# Designing a minibinder against ficolin-1

How can a small helical protein grip a site built from an exposed loop and the strands beside it? This site on ficolin-1, from oysters (Ostreidae), mixes nonpolar side chains, backbone groups available for hydrogen bonding, and charges of both signs. A binder must fit that surface while compensating for the water it strips from polar groups.

The target, possibly a single domain of the protein: MNDCGAYHSLSPFLPSGLYRIKLPVVGHVTALCEMDIDGGGWTVFQRRLNGTEDFYRTWVEYKNGFGNLTAEFWFGNEKLYHLLSQGSYELRMDMSDFTNQTRYVKYTHVGLTDEITKYTISLSNYSGNVEDCFTRASGINNMKFTTRDQDNDPYLTANCANLYPSGWWHNQCHCANPNGLCLDGQTNQFGKGITYSPWLTQYYSLKTISLMVRRV

The starting 91-residue minibinder: MTLKEFAVEQLKKYKENGVLIAEVYIEILKYIKEKGISPEETKRFLMLFKIFASALNYQNEKILEEMKEKYKDKIDKEEFDELKKEVVKIL

A model of the two together, with the target as the first chain:
């Protein structure tokens, strides 16, 4: 099976959990499948739950992936690149606050380029129950990936991943910071937390967030 | 051993040992075949298994009530409540 959608197509009774998928070039990897949200069949590539994992990581770590698939993790930019190369994919991001209210955004197109082109992301066709932040002028659309040790952002005088400890498709710098510091709700640290500014401002670090992709 | 008791045992195994969920699902199917469980009971139980196995990945009991409501026409509420009593002990 080449992604979680392929497993989901085999049986509507397959639960969320760990599955072995086969990616082009990379081969067999273990992936977290979300089989219940929004019709299921999602391959999860990022999850924040409780702040147990450090997301202020290097280029190589973001390339290869880090963390624990049963807790908090980043799937790995190289694996994500090969996953998305298999076809047309959509992206979903789910998030919650400390009162357990939830919001989501979706994009019916997501693409990623290879490491030579710095894993440039493309997104289009927004929907959701909170305002889009990713495809507006200050968003991540067509941005290269930036880490603390590899500055690819358009901010000529600084590294956004250092200013806002993370690895992300920083613009100048971000309107959302899913890989930010786990600061547990309201904070005076502008933009450094796990933020989604259209919902709760740059001064609120979210309780949970997850990013997932599904073949259309 | 009842199907419910077997499923709780498999869910504990999954949580404790980090096995692939497809392997656990296969063991549930083998048990159903061995016990000769009716197709109708099988569908209801597999939906319960899906709900509870998925909830273990989020460590969040609240998701169980959301999924109970979402799938209410495909599950037996009494079986759900009985299974919930055992599964929350391992969440």
């Amino acid at each position: 099976m080449n992604d979680c959608g392929a497993y989901h197509s085999l049986s509507p009774f397959l639960p969320s959990g760990l599955y072995r998928i086969k990616l082009p070039v990379v081969g067999h990897v273990t992936a977290l499948c979300e089989m219940d949200i929004d019709g299921g069949g999602w391959t999860v590539f990022q999850r924040r739950l409780n702040g147990t994992e450090d997301f202020y990581r290097t280029w190589v770590e973001y390339k290869n992936g880090f963390g624990n698939l049963t807790a908090e993790f980043w799937f790995g930019n190289e694996k994500l690149y090969h996953l998305l190369s298999q076809g047309s994919y959509e992206l979903r991001m789910d998030m919650s606050d400390f009162t357990n209210q939830t919001r989501y955004v979706k994009y019916t197109h997501v693409g990623l380029t290879d490491e030579i082109t710095k894993y440039t992301i493309s997104l289009s066709n927004y929907s959701g129950n909170v305002e889009d932040c990713f495809t507006r002028a200050s968003g991540i659309n067509n941005m290269k990936f930036t880490t603390r040790d590899q500055d690819n952002d358009p901010y000529l005088t600084a590294n956004c991943a250092n200013l806002y400890p993370s690895g992300w498709w920083h613009n100048q710098c971000h309107c959302a910071n899913p890989n930010g510091l786990c600061l547990d709700g309201q904070t005076n640290q502008f933009g450094k937390g796990i933020t989604y500014s259209p919902w709760l401002t740059q001064y609120y670090s979210l309780k949970t967030i997850s990013l997932m992709v599904r073949r259309v | 051993m009842t199907l419910k008791e077997f499923a709780v045992e498999q869910l504990k195994k999954y949580k404790e040992n980090g096995v692939l969920i497809a392997e656990v699902y296969i063991e549930i199917l083998k048990y159903i075949k061995e016990k000769g469980i009716s197709p109708e009971e099988t569908k209801r139980f597999l939906m319960l298994f899906k709900i509870f196995a998925s909830a273990l990945n989020y460590q969040n009991e609240k998701i169980l009530e959301e999924m109970k409501e979402k799938y209410k026409d495909k599950i037996d509420k009494e079986e759900f409540d009985e299974l919930k009593k055992e599964v929350v002990k391992i969440l």

All structures and changes in binding here come from computation, with none measured. Each variant makes one edit to the working design, the best so far, and is compared with it.

## 1. N57L

Does N57L improve binding to the target?

Result: No, it is predicted to be roughly neutral. Binder Asn57, in helix 3, hydrogen-bonds through its backbone to target Arg47. Leucine instead rests against target Ser16, Gly17 and Leu32. Elsewhere, binder Tyr58 gains contact with target Arg47, while binder Tyr14 loses its hydrogen bond to the backbone of target Leu18. The gains and losses plausibly cancel, and Asn57 stays.

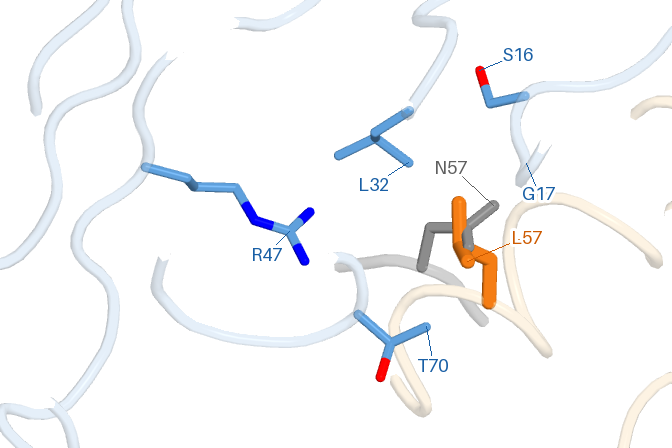
N57L, with the old side chain in gray, the new one in orange, and target residues including Ser16, Gly17, Leu32 and Arg47 in blue. Here and below, any dashes link polar atoms that lie close in one sampled model; the discussion ignores those that don't recur across predictions.

## 2. M67K

How should the M67K variant rank against the working design?

Result: Far above it in predicted binding. Binder Met67, in helix 4, lies against target Asp36 but offers no charge to complement it. Lysine keeps that contact and adds a salt bridge.

The neighbors adjust too. Binder Lys70 trades a hydrogen bond to the Asp36 backbone for a salt bridge, and binder Tyr71 packs against the same aspartate. Binder Ser54 and Lys50 lose their bonds to it, with Lys50 gaining contact with target Met35. Better charge pairing between helix 4 and Asp36 probably explains the gain. M67K is carried forward.

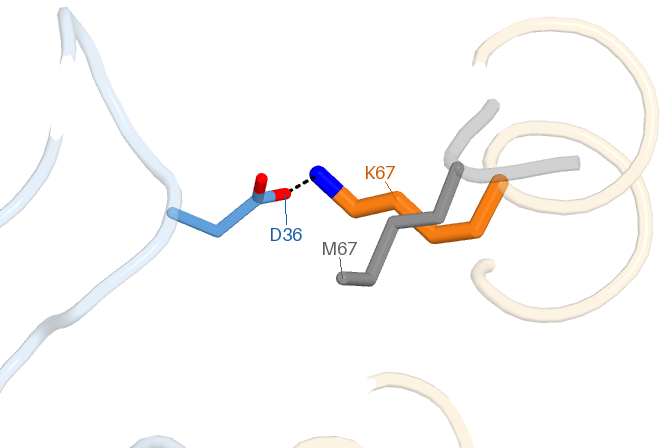
M67K beside target Asp36.

## 3. K50R

Would the K50R variant bind less well than the working design?

Result: Yes, it is predicted to bind far less well. Binder Lys50, in helix 3, hydrogen-bonds to the backbones of target Pro12 and Met35 while lying against Phe13, Leu14, Pro15 and Met35. Arginine keeps both bonds and adds a salt bridge to target Asp36, but packs only against Pro15. Its broad, flat tip seems to fit this space poorly despite carrying the same charge. Lys50 stays.

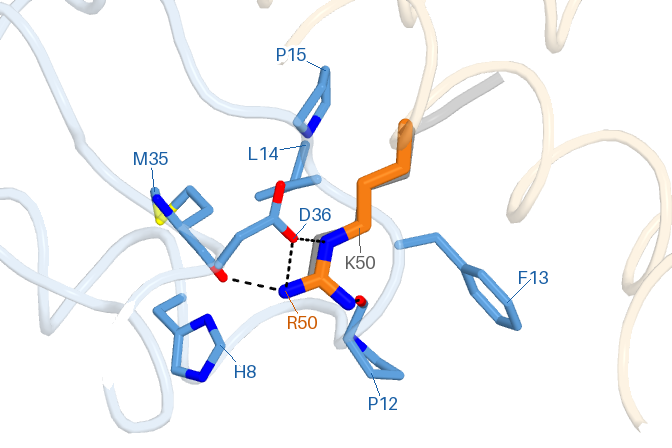
K50R among target Pro12, Phe13, Leu14, Pro15, Met35 and Asp36.

## 4. Y25F

Is Y25F a good idea or a bad idea for binding?

Result: A bad idea, as predicted binding drops. Binder Tyr25, in helix 2, sets its ring against target Phe13 and Leu14 and hydrogen-bonds to Ser11. Phenylalanine preserves the ring contacts but lacks the hydroxyl for that bond, which is the likely cost. Binder Tyr71 also loses its packing against target Asp36. Tyr25 stays.

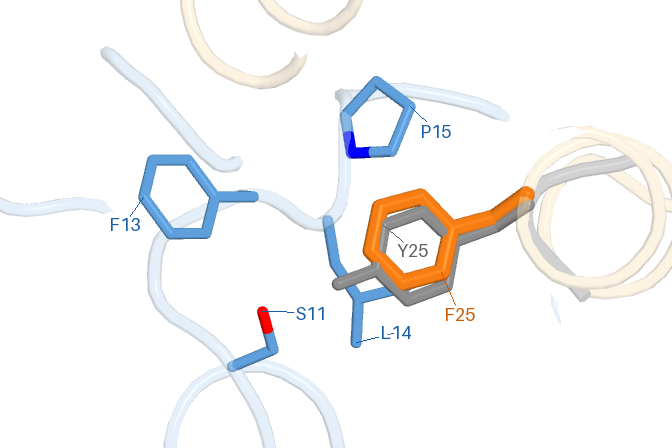
Y25F with target Ser11, Phe13, Leu14 and Pro15.

## 5. Y25I

After the Y25I edit, does binding to the target go down?

Result: Yes, predicted binding falls sharply. Isoleucine removes both the hydroxyl that reaches target Ser11 and the ring that meets Phe13 and Leu14. No reliable bound structure emerges, so its contacts are unknown. The larger loss than with phenylalanine suggests that a short, branched side chain cannot stand in for the ring. The edit is dropped.

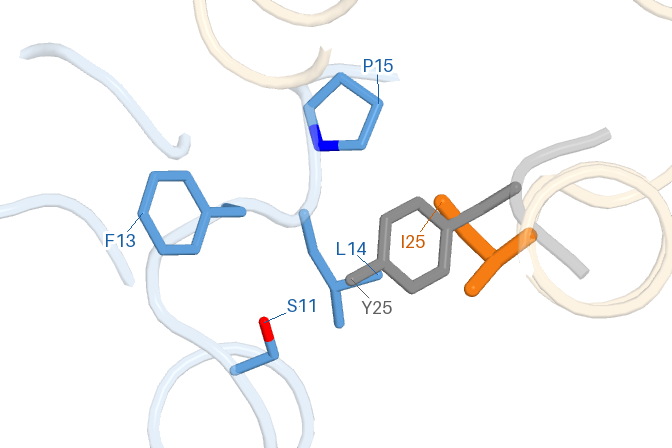
Y25I with target Ser11, Phe13, Leu14 and Pro15.

## 6. Y71F

Does Y71F compromise recognition of the target?

Result: Yes, recognition is predicted to suffer. Binder Tyr71, in helix 4, touches and hydrogen-bonds to target Asp36, whereas phenylalanine makes no lasting target contact. Binder Lys67 also loses its packing against Asp36 and Lys70 its salt bridge, although Lys50 gains one. The hydroxyl appears to help organize the groups around this carboxylate. Tyr71 stays.

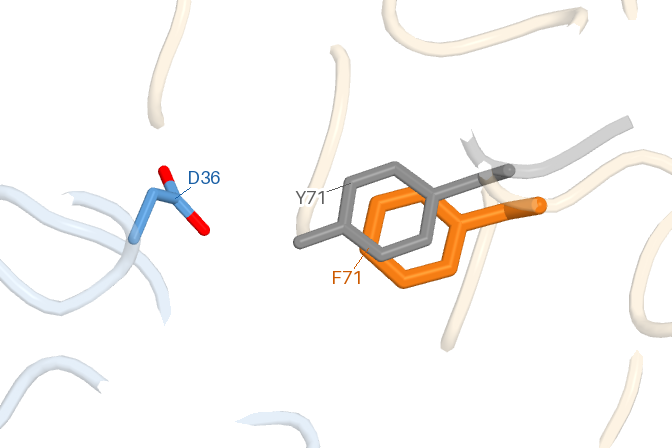
Y71F beside target Asp36.

## 7. Y58F

Does Y58F improve binding to the target?

Result: No, it makes predicted binding worse. Binder Tyr58, in helix 3, contacts target Ser16 and hydrogen-bonds to Glu34. Phenylalanine gives up both and leans on target Arg47 instead. That contact apparently does not repay the loss of a hydroxyl paired with a carboxylate. Tyr58 stays.

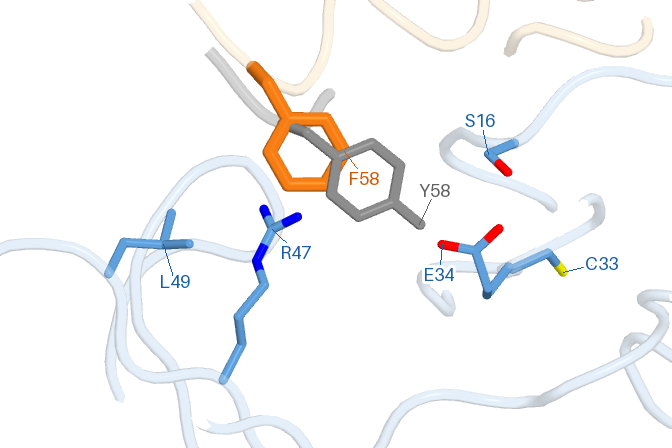
Y58F near target Ser16, Glu34, Arg47 and Leu49.

## 8. Y58N

Where should the Y58N variant rank relative to the working design?

Result: Below it in predicted binding. Asparagine can donate hydrogen bonds, but it only grazes target Glu34, Arg47 and Leu49, and is probably too short to reproduce tyrosine's bond to Glu34. Binder Ser54 also loses its hydrogen bond and packing with target Ser16, and binder Lys50 loses contact with target Leu14. The edit is dropped.

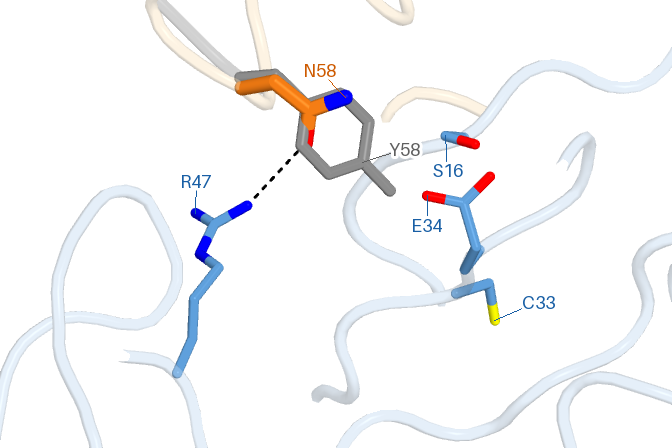
Y58N near target Ser16, Cys33, Glu34 and Arg47.

## 9. K50L

Would the K50L variant bind the target less well than the working design?

Result: Yes, far less well by prediction. Leucine is shorter than lysine and has no amino group to offer the backbones of target Pro12 and Met35. The complex cannot be modelled with confidence, but together with K50R this suggests that the position needs both a slender chain and a hydrogen-bonding tip. Lys50 stays.

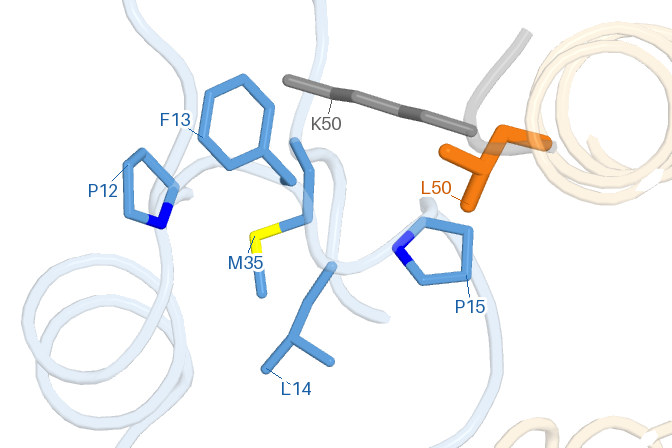
K50L among target Pro12, Phe13, Leu14, Pro15 and Met35.

## 10. Y14R

Y14R: good idea or bad idea for binding?

Result: Bad idea, with a large drop in predicted binding. Binder Tyr14, in helix 1, hydrogen-bonds to the backbone of target Leu18. With arginine, the binder's placement is too uncertain for contacts to explain the result. N57L loses the same bond at no net cost, so the missing ring or the added charge may also matter. Tyr14 stays.

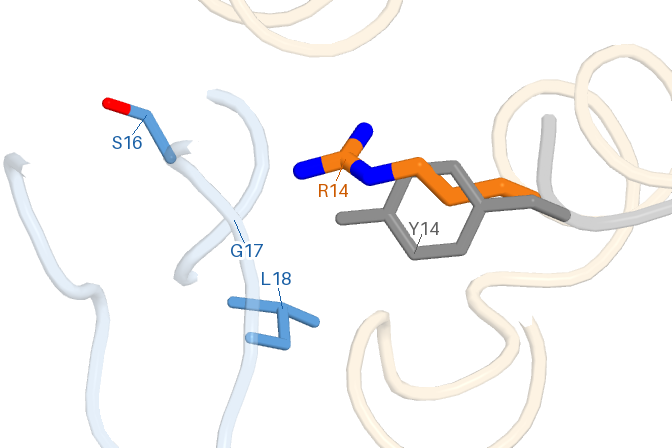
Y14R beside target Ser16, Gly17 and Leu18.

## 11. Y25A

Does binding go down after the Y25A edit?

Result: Yes, it is predicted to go down steeply. Alanine leaves only a methyl group where binder Tyr25 reaches target Ser11, Phe13 and Leu14. As with isoleucine, no dependable binding arrangement is found, which supports the inference that this position needs an aromatic ring. The edit is dropped.

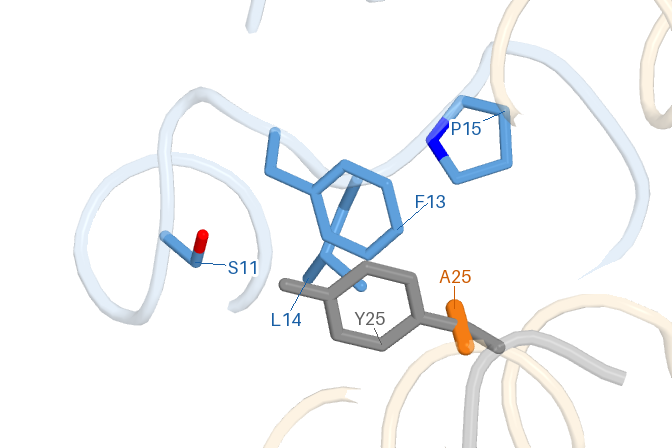
Y25A with target Ser11, Phe13, Leu14 and Pro15.

## 12. L20D

Does L20D compromise recognition of the target?

Result: No, predicted recognition improves. Binder Leu20, in the loop before helix 2, touches target Leu18 and Tyr19. Aspartate keeps Tyr19 and exchanges Leu18 for target Arg20. A negative charge near that arginine is plausibly favorable, although no salt bridge appears. Binder Ala22 also gains contact with target Tyr7, while binder Lys50 loses contact with target Leu14. L20D joins M67K in the working design.

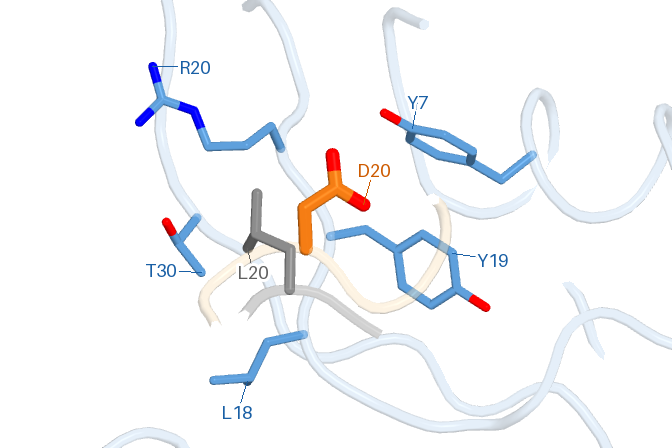
L20D near target Tyr7, Leu18, Tyr19, Arg20 and Thr30.

## 13. Y25F

With binder Asp20 in place, does Y25F improve binding?

Result: No, predicted binding is again worse. Tyrosine and phenylalanine both lie against target Ser11, Phe13 and Leu14, and the only contact lost is the hydrogen bond to Ser11. This cleaner comparison strengthens the case that the hydroxyl itself contributes. Tyr25 stays.

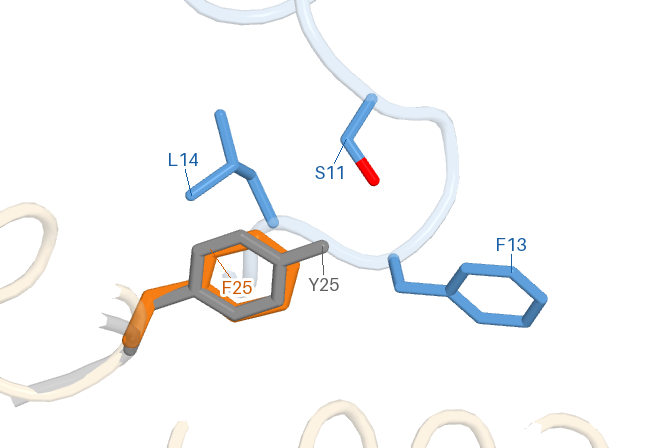
Y25F with target Ser11, Phe13 and Leu14.

## 14. A53G

How should the A53G variant rank against the working design?

Result: Far below it in predicted binding. The methyl of binder Ala53, in helix 3, sits against target Pro15. Glycine only brushes Pro15 and Ser16, and binder Ile21 loses contact with target Gly17. Removing the methyl probably leaves a gap, and glycine's flexibility may also destabilize the helix. Ala53 stays.

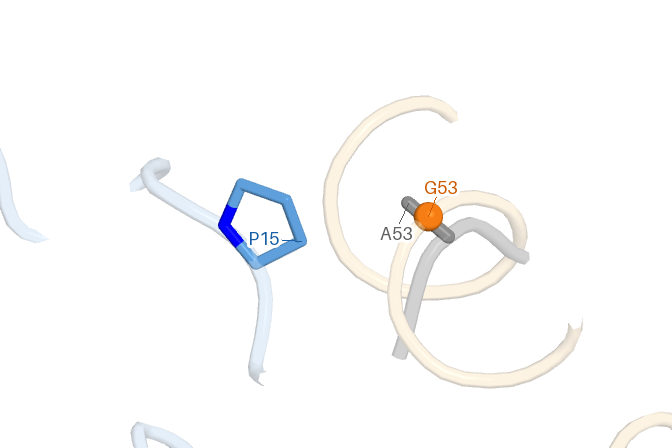
A53G beside target Pro15.

## 15. L46I

Would the L46I variant bind less well than the working design?

Result: Yes, it is expected to bind much less well. Binder Leu46, in helix 3, rests against target Phe13. Isoleucine has the same atoms but branches closer to the backbone, which could spoil the fit against that ring or within the binder. With no trustworthy model of the complex, the cause remains uncertain. Leu46 stays.

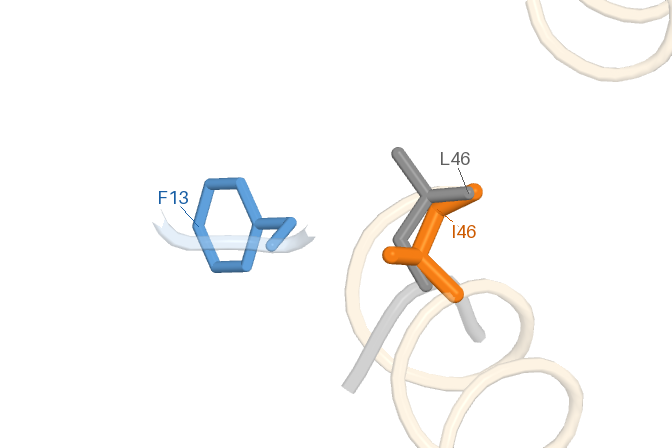
L46I beside target Phe13.

## 16. V19E

Is V19E a good idea or a bad idea for binding?

Result: A good idea, as predicted affinity rises. Binder Val19, in the loop beside Asp20, hardly reaches target Leu18. Glutamate forms a salt bridge with target Arg20 and a hydrogen bond to Thr30. Its length and charge seem to put an underused position to work, outweighing the lost contact between binder Ile21 and target Gly17. V19E is carried forward.

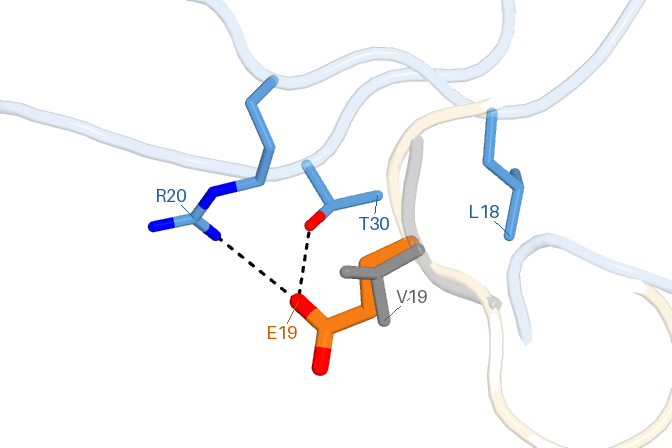
V19E near target Leu18, Arg20 and Thr30.

## 17. A53G

With binder Glu19 in place, does binding go down after A53G?

Result: Yes, predicted binding again falls sharply. Alanine's packing against target Pro15 gives way to faint contact with Pro15 and Ser16. Binder Tyr14 and Tyr25 lose packing against target Leu18 and Phe13, respectively, and binder Glu19 loses its bond to target Thr30. Binder Lys50 gains a salt bridge to target Asp36, and binder Asn57 gains packing against target Ser16 and Gly17, but these apparently cannot replace the methyl. Ala53 stays.

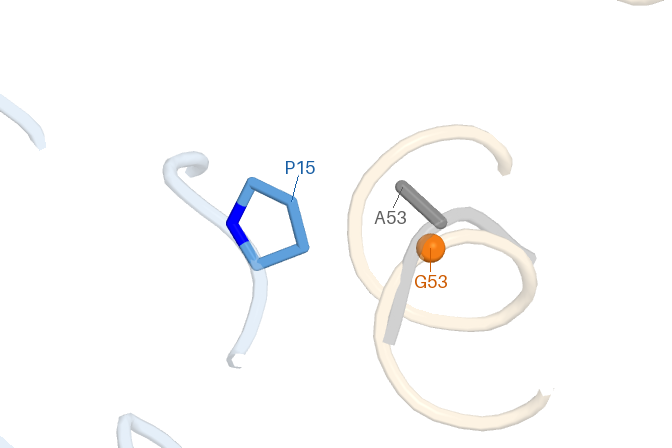
A53G with target Pro15.

## The final design

The best design overall carries M67K, L20D and V19E. It is predicted to bind far better than the start, and its interface is modelled with confidence.

Its sequence: MTLKEFAVEQLKKYKENGEDIAEVYIEILKYIKEKGISPEETKRFLMLFKIFASALNYQNEKILEEKKEKYKDKIDKEEFDELKKEVVKIL

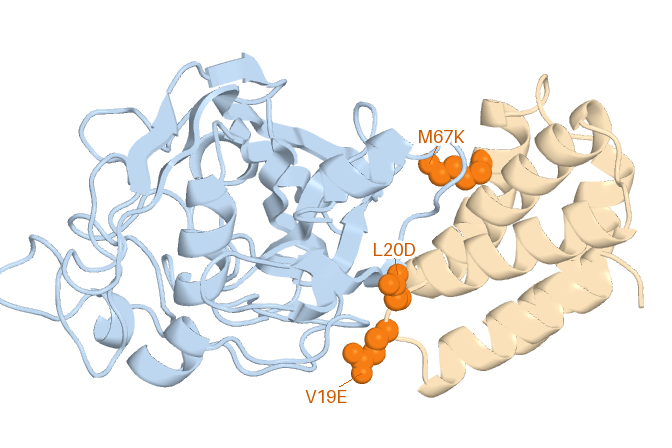
The whole final complex, with the target in pale blue, the binder in pale orange, and the side chains changed by V19E, L20D and M67K as orange spheres.

## What this target wants from a binder

The predictions favor a close fit around the target loop from Ser11 to Ser16. On the binder, that means a ring and hydroxyl at Tyr25, leucine's shape at position 46 and a methyl at Ala53. Slender Lys50 packs against the loop while bonding to target backbone. Binder Ile21, Lys43, Met47 and Phe49 also cover this loop, though no variant tests them.

Around that core, the predictions favor complementary charges and tyrosines that reach polar partners. Binder Glu19 and Asp20 face target Arg20, while binder Lys67, Lys70 and Tyr71 surround target Asp36. Binder Tyr58 bonds to target Glu34, and binder Tyr14 to the backbone of target Leu18.

They disfavor removing the hydroxyls at binder positions 25, 58 and 71, shortening Tyr25 or Tyr58, and placing arginine at 14, leucine at 50 or glycine at 53. Even the conservative edits K50R and L46I carry large predicted costs. Every predicted gain comes from replacing a nonpolar binder residue with a charged one beside an opposite charge on the target.